Designing a minibinder against Rpo8

The target is DNA-directed RNA polymerase subunit Rpo8 from Fervidicoccus fontis.

Target sequence: MKWEYLEIVDTKPSIIPTITIITARNEKIELTFEVSEKFGISYKKGEKIFLEFSREKIKPSSSFAFCGKTTLFSIKEEKDNSKVYLFSSGGFIIRLVSRQELQGLNITEDYFFCIDKH

Starting binder: MGYIKIKFNSEKVSDLKLLQEFFEKVDKEIEKLAKKYNIPKLDLNFVINKKKKQLKVFILVDSKSVSEEIYKKLRKDVKKAVKKVFKEVFN

Here is the predicted structure of the unmutated complex.
Amino acid sequence: MKWEYLEIVDTKPSIIPTITIITARNEKIELTFEVSEKFGISYKKGEKIFLEFSREKIKPSSSFAFCGKTTLFSIKEEKDNSKVYLFSSGGFIIRLVSRQELQGLNITEDYFFCIDKH
Amino acid sequence: MGYIKIKFNSEKVSDLKLLQEFFEKVDKEIEKLAKKYNIPKLDLNFVINKKKKQLKVFILVDSKSVSEEIYKKLRKDVKKAVKKVFKEVFN
Repeated sequence: MKWEYLEIVDTKPSIIPTITIITARNEKIELTFEVSEKFGISYKKGEKIFLEFSREKIKPSSSFAFCGKTTLFSIKEEKDNSKVYLFSSGGFIIRLVSRQELQGLNITEDYFFCIDKH
Repeated sequence: MGYIKIKFNSEKVSDLKLLQEFFEKVDKEIEKLAKKYNIPKLDLNFVINKKKKQLKVFILVDSKSVSEEIYKKLRKDVKKAVKKVFKEVFN
């Protein structure tokens, strides 16, 4: 599953030193993810990014890609019927808010992700 | 949280087939090492920079789950394993 043209709307420091929290959104989802400043990849407000999840493959597609393996550990419904999906990769959280329920996602399962710049 | 960082340079870092093979082999190796050190899980992240022909590999470790002594041994074993897989796949 893939979401394109997520505009970075916020970057802010985490309570945990050296960690930055990035928020990006499009018409369908809001993505919040964490990176270490030591990863050497910069995210700036206004930049467009792509997110892809896959069960079996990493799929980097741009000149700069942040990829990994993450575990779905929480699915919650908000008051406006949007779904909140929380993934963890070694304690780095990926938070995905979707207006539509995402199919084929199961708690405790691992997913490959890539976050590409465009 | 903690991580073990390994950096590689290769003209082939944009080759998806090689990246996938590398990821799969590294993932298997860190599973073996997690079992060896009685760690619930080690997670794999990486950053690809095609312009610099660079692959940065991060093995994520919950620093609260390991002693400093075990972490030093784990770091050595992880770096050795990841470097071996890189040679097998990219060289």

All structures and changes in binding described here are computer predictions, not laboratory measurements.

Trial 1. What happens with Gln20 to Lys? In the binder's first helix, Gln20 hydrogen-bonds to the backbone of target Glu56 and Ile58 and rests against Lys57. Prediction: The variant underperforms the starting design in silico and is dropped. Lys20 finds no steady partner, and binder Phe23 and Asp43 lose their packing against target Lys69 and Gly90, respectively. Lysine probably cannot reproduce the amide's hydrogen bonds, and target Lys57 may repel it.

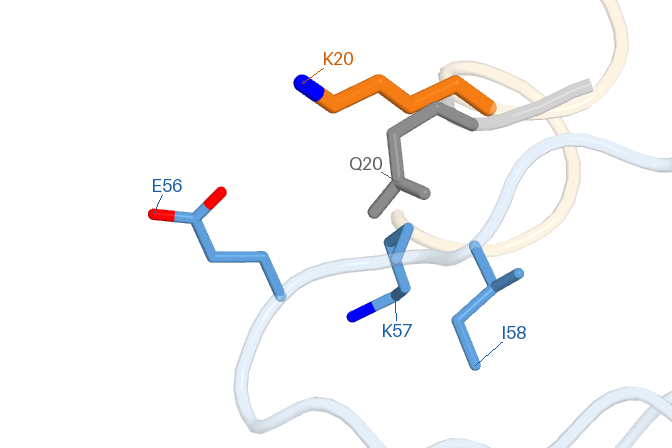
Gln20 to Lys, with the old side chain in gray, the new one in orange, and target Glu56, Lys57 and Ile58 in blue. These views use one predicted model apiece and draw its polar contacts as dashes; the text goes by what most predictions agree on, which may be fewer bonds.

Trial 2. What do Phe46 to Lys, Lys56 to Ile and Leu60 to Ala do together? Phe46, on the binder's second strand, touches target Ile58 and pairs backbones with Cys67. On its third strand, Lys56 grazes target Phe39 and Gly40, while Leu60 covers target Ser89, Gly90 and Phe92. Prediction: This is a far poorer predicted binder, with no reliable placement on the target. Losing hydrophobic packing is a plausible cause, though no single edit can be blamed.

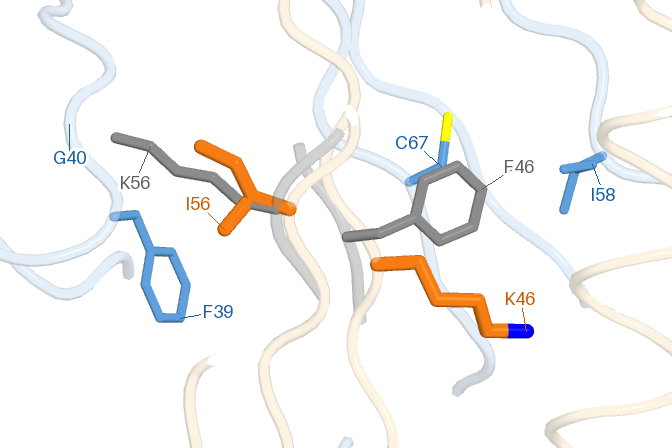
Phe46 to Lys and Lys56 to Ile, overlaid on the earlier pose beside target Phe39, Gly40, Ile58 and Cys67.

Trial 3. How does Asp43 to Thr fare? This second-strand aspartate lies against target Ser89 and Gly90 and hydrogen-bonds to the glycine's backbone. Prediction: Predicted affinity decreases sharply, and the binding pose becomes uncertain. Branched, neutral threonine may be unable to replace the carboxylate's bond to that loop.

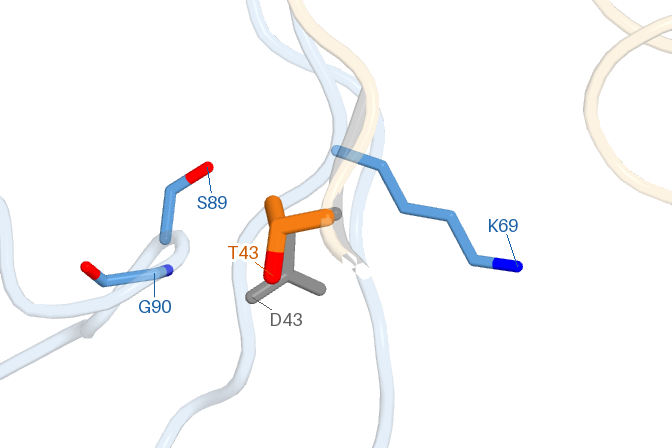
Asp43 to Thr, overlaid on the earlier pose near target Lys69, Ser89 and Gly90.

Trial 4. What follows from Phe58 to Leu? The third-strand phenylalanine rests on target Phe39. Prediction: The variant underperforms by a wide margin in silico. It cannot be placed with confidence, suggesting that smaller leucine is a poor substitute for contact between two aromatic rings.

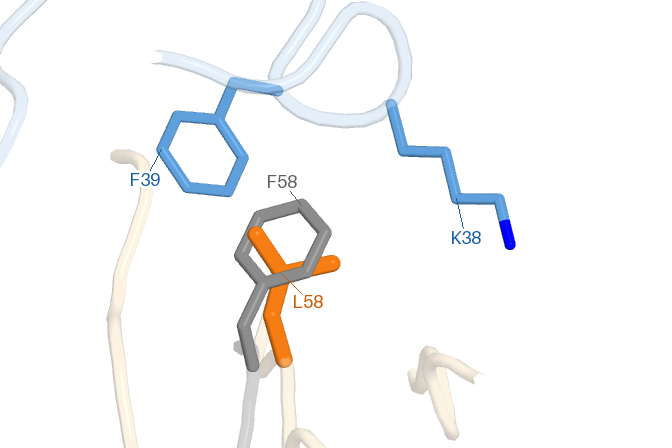
Phe58 to Leu beside target Lys38 and Phe39.

Trial 5. What about Leu60 to Tyr, at the third-strand position facing target Ser89, Gly90 and Phe92? Prediction: Predicted affinity increases greatly, and this design becomes the baseline. Tyr60 keeps the contact with target Phe92, and binder Tyr3 now reaches target Ser36, Phe39 and Phe92. Meanwhile, binder Met1 leaves target Gly91 and Phe92, and binder Asn45 loses its hydrogen bond to target Ser89. The new ring probably helps form an aromatic cluster that outweighs these losses.

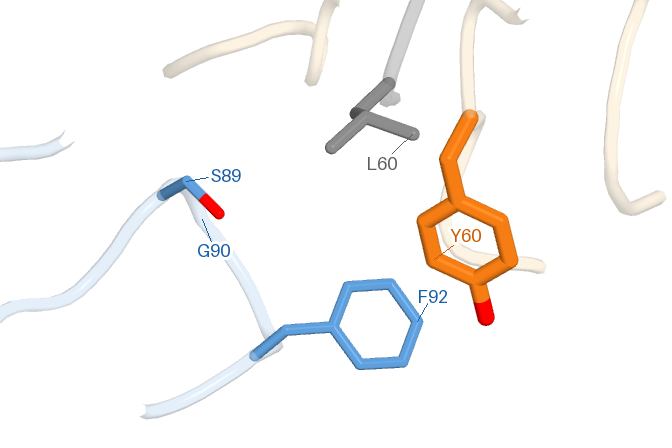
Leu60 to Tyr beside target Ser89, Gly90 and Phe92.

Trial 6. How do Lys17 to Asp, Val47 to Ile and Asn49 to Asp combine? Lys17, in the first helix, has no steady target partner. On the second strand, Val47 touches target Phe39, Ile41 and Phe64, and binder Asn49 also meets Phe64. Prediction: Predicted affinity is lower, so the baseline stands. Contacts at the edited positions are unchanged, but binder Gln20 loses its packing on target Ile58, and target Lys69 loses its packing with binder Asp27 and its salt bridge with binder Glu31. The helix may have shifted, though the responsible edit is unclear.

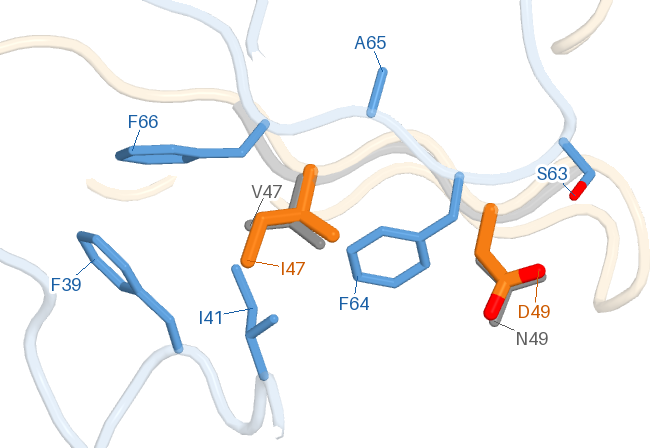
Val47 to Ile and Asn49 to Asp near target Phe39, Ile41, Phe64 and Phe66.

Trial 7. What comes of Tyr3 to Glu, Asn45 to Leu and Val47 to Ile? Tyr3, on the first strand, touches target Ser36, Phe39 and Phe92. On the second strand, Asn45 meets target Phe39 and Phe66 and hydrogen-bonds to the Cys67 backbone, while binder Val47 contacts target Phe39, Ile41 and Phe64. Prediction: The variant outperforms the baseline in silico, and all three edits are kept. Glu3 forms a salt bridge with target Lys38, Leu45 nestles among target Phe39, Phe66, Phe92 and Phe113, and Ile47 touches target Phe39, Ile41 and Phe66. Binder Lys41 gains a salt bridge to target Asp110 and binder Leu44 a backbone bond to target Lys69, although binder Ile48 leaves target Pro60. Charge pairing and fuller hydrophobic packing may both contribute.

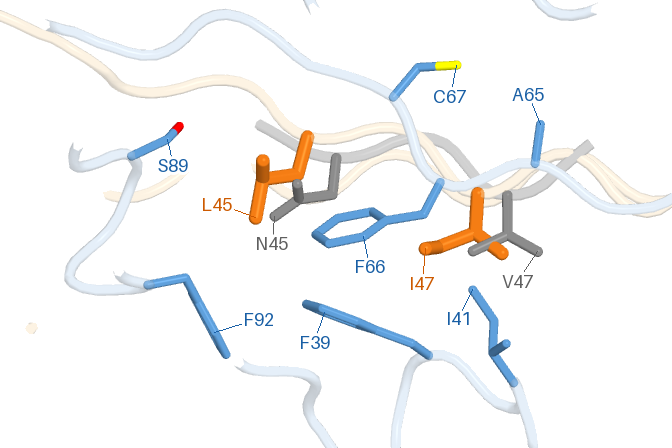
Asn45 to Leu and Val47 to Ile near target Phe39, Ile41, Phe66 and Phe92.

Trial 8. What does Phe58 to Leu do on this baseline, where the ring lies against target Lys38 and Phe39? Prediction: Predicted affinity is much lower. Leu58 touches only target Phe39. As in trial 4, the site appears to need the reach or flat face of a ring.

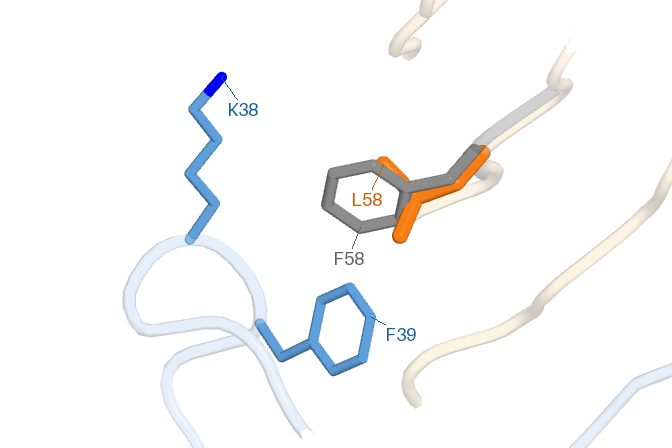
Phe58 to Leu with target Lys38 and Phe39.

Trial 9. What is the effect of Phe23 to Gln? This first-helix ring leans on target Ile58. Prediction: The result is a much poorer predicted binder without a dependable pose. A polar amide probably removes a hydrophobic anchor for the helix.

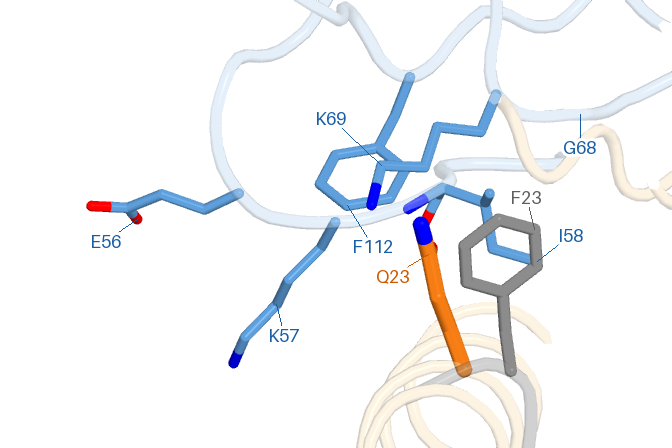
Phe23 to Gln, overlaid on the earlier pose near target Ile58, Gly68, Lys69 and Phe112.

Trial 10. How does the design respond to Glu3 to Gln? The first-strand glutamate forms a salt bridge with target Lys38. Prediction: Predicted affinity decreases steeply, and no trustworthy pose emerges. Glutamine is similar in size but neutral, so the charge likely matters on this baseline.

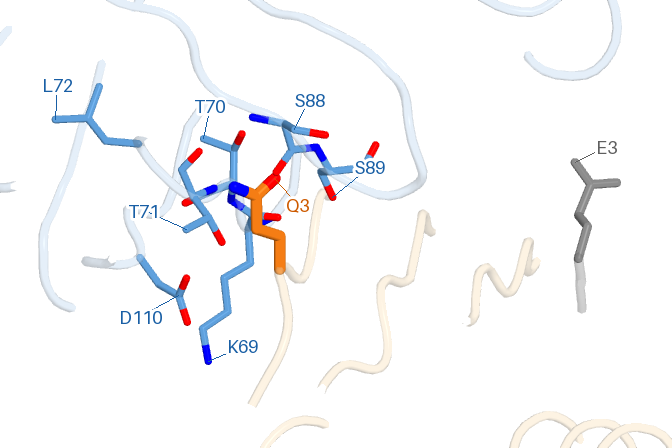
Glu3 to Gln, overlaid on the earlier pose, with target residues including Lys69, Thr71, Ser89 and Asp110.

Trial 11. What happens with Gly2 to Lys, Leu44 to Val and Asn49 to Asp? Gly2, on the first strand, makes no lasting target contact. On the second strand, Leu44 pairs backbones with target Lys69, and binder Asn49 touches target Phe64. Prediction: The combination greatly underperforms in silico. Its placement is uncertain, leaving no contacts to show which edit is responsible.

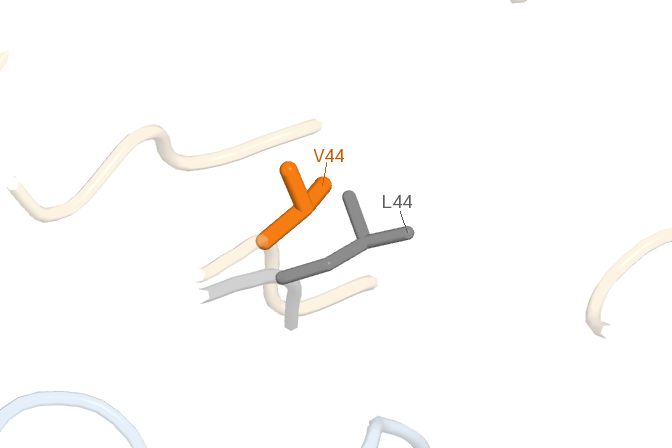
Leu44 to Val, with no target residue close enough to be drawn.

Trial 12. What does Asn49 to Asp do alone, at the second-strand position beside target Phe64? Prediction: It gives a better predicted binder, which becomes the baseline. Asp49 still touches target Phe64, while binder Ile48 regains target Pro60 and binder Leu45 loses target Phe39. These changes do not clearly explain the gain. The same edit appears in trials 6 and 11, showing that a group's outcome need not hold for each member.

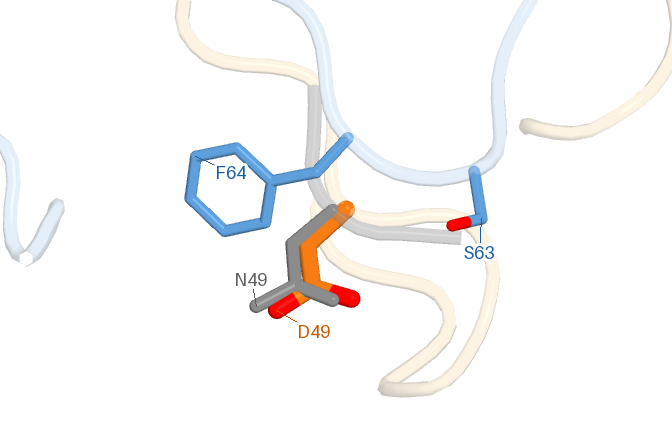
Asn49 to Asp beside target Ser63 and Phe64.

Trial 13. How do Lys17 to Asp, Phe46 to Tyr and Lys83 to Arg fare? Neither lysine, one in each helix, steadily contacts the target. Phe46 rests on target Ile58 and pairs backbones with Cys67. Prediction: Predicted affinity is far lower. Asp17 gains a salt bridge to target Lys59, and Tyr46 keeps its backbone bond but leaves target Ile58. Binder Phe23 also loses target Ile58, Gly68 and Phe112. The added hydroxyl may disturb this hydrophobic cluster, though its effect is not isolated.

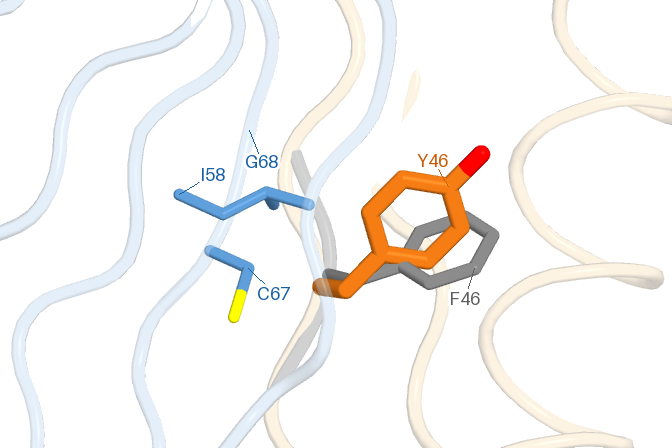
Phe46 to Tyr beside target Ile58, Cys67 and Gly68.

Trial 14. What results from Gln20 to Leu, Phe23 to Leu and Phe46 to Tyr? All three old residues touch target Ile58. Gln20 also bonds to its backbone and meets target Lys57, while Phe23 reaches target Gly68, Lys69 and Phe112. Prediction: The variant is a poorer predicted binder. Leu20 now touches target Lys59, Leu23 target Lys57, and Tyr46 target Cys67 and Gly68. Binder Leu19 gains target Pro60, and binder Asp27 forms a salt bridge with target Lys57. These contacts apparently cannot make up for the lost hold on target Ile58.

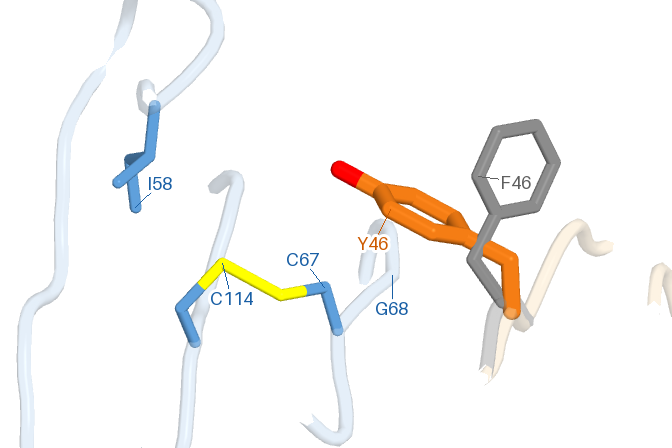
Phe46 to Tyr near target Ile58, Cys67, Gly68 and Cys114.

Trial 15. What about Met1 to Ile? The binder's first residue only brushes target Gly90 and Gly91. Prediction: In silico, the variant underperforms markedly. Ile1 has no steady partner, and binder Phe23 loses target Gly68. Such small contact changes do not explain so large a drop.

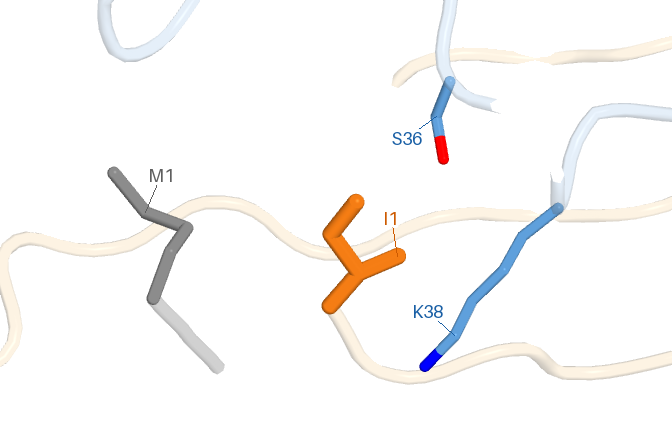
Met1 to Ile, with the old binder overlaid on the new pose and target Ser36 and Lys38 drawn.

Trial 16. What does Gln20 to Leu do alone? The glutamine lies against target Lys57 and Ile58 and hydrogen-bonds to the latter's backbone. Prediction: Predicted affinity decreases greatly, and the pose is unresolved. Leucine's side chain cannot hydrogen-bond, and with lysine also disfavored in trial 1, the neutral amide seems to be what suits this site.

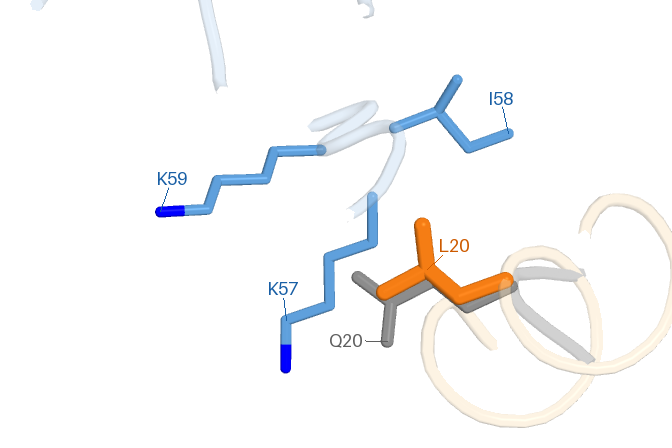
Gln20 to Leu, overlaid on the earlier pose beside target Lys57, Ile58 and Lys59.

The best design overall comes from trial 12 and is a far better predicted binder than the start, with a confidently modelled interface. It carries Tyr3 to Glu, Asn45 to Leu, Val47 to Ile, Asn49 to Asp and Leu60 to Tyr.

Final binder: MGEIKIKFNSEKVSDLKLLQEFFEKVDKEIEKLAKKYNIPKLDLLFIIDKKKKQLKVFIYVDSKSVSEEIYKKLRKDVKKAVKKVFKEVFN

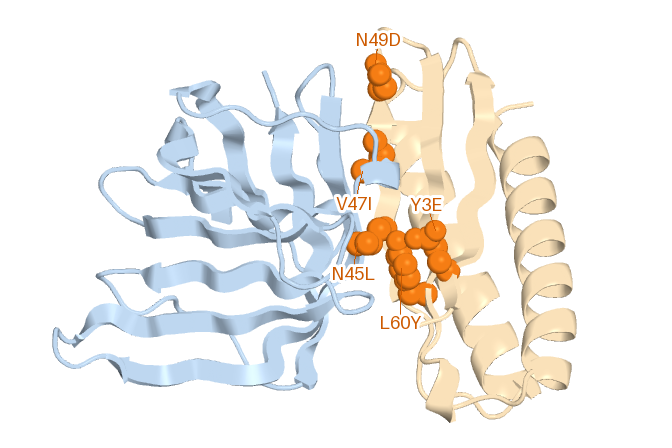
The whole final complex, with the target in pale blue, the binder in pale orange and side chains that differ from the start as orange spheres.

The predictions favor a binder whose second strand pairs with the target's backbone, joining binder Leu44, Phe46, Ile48 and Lys50 to target Lys69, Cys67, Ala65 and Ser63. Along that strand, hydrophobic Leu45 and Ile47, introduced together, fill the target's phenylalanine-rich surface. Aromatic rings are favored alongside them, with binder Phe58 on target Phe39 and binder Tyr60 on target Phe92. Binder Phe23 and Phe46 form another hydrophobic anchor at target Ile58.

Around these patches, the predictions favor specific polar groups on the binder: Gln20 and Asp43 to hydrogen-bond with the target's backbone, Glu3 opposite target Lys38, and aspartate over asparagine at position 49. Modelled salt bridges also join binder Asp27 to target Lys69 and binder Lys41 to target Asp110, though no edit tests them directly. The predictions argue against shrinking the ring at binder position 58, putting polar groups at 23 or possibly 46, and giving up the amide at 20 or the carboxylates at 3 and 43. They also favor Met1 over isoleucine, for reasons the contacts leave open.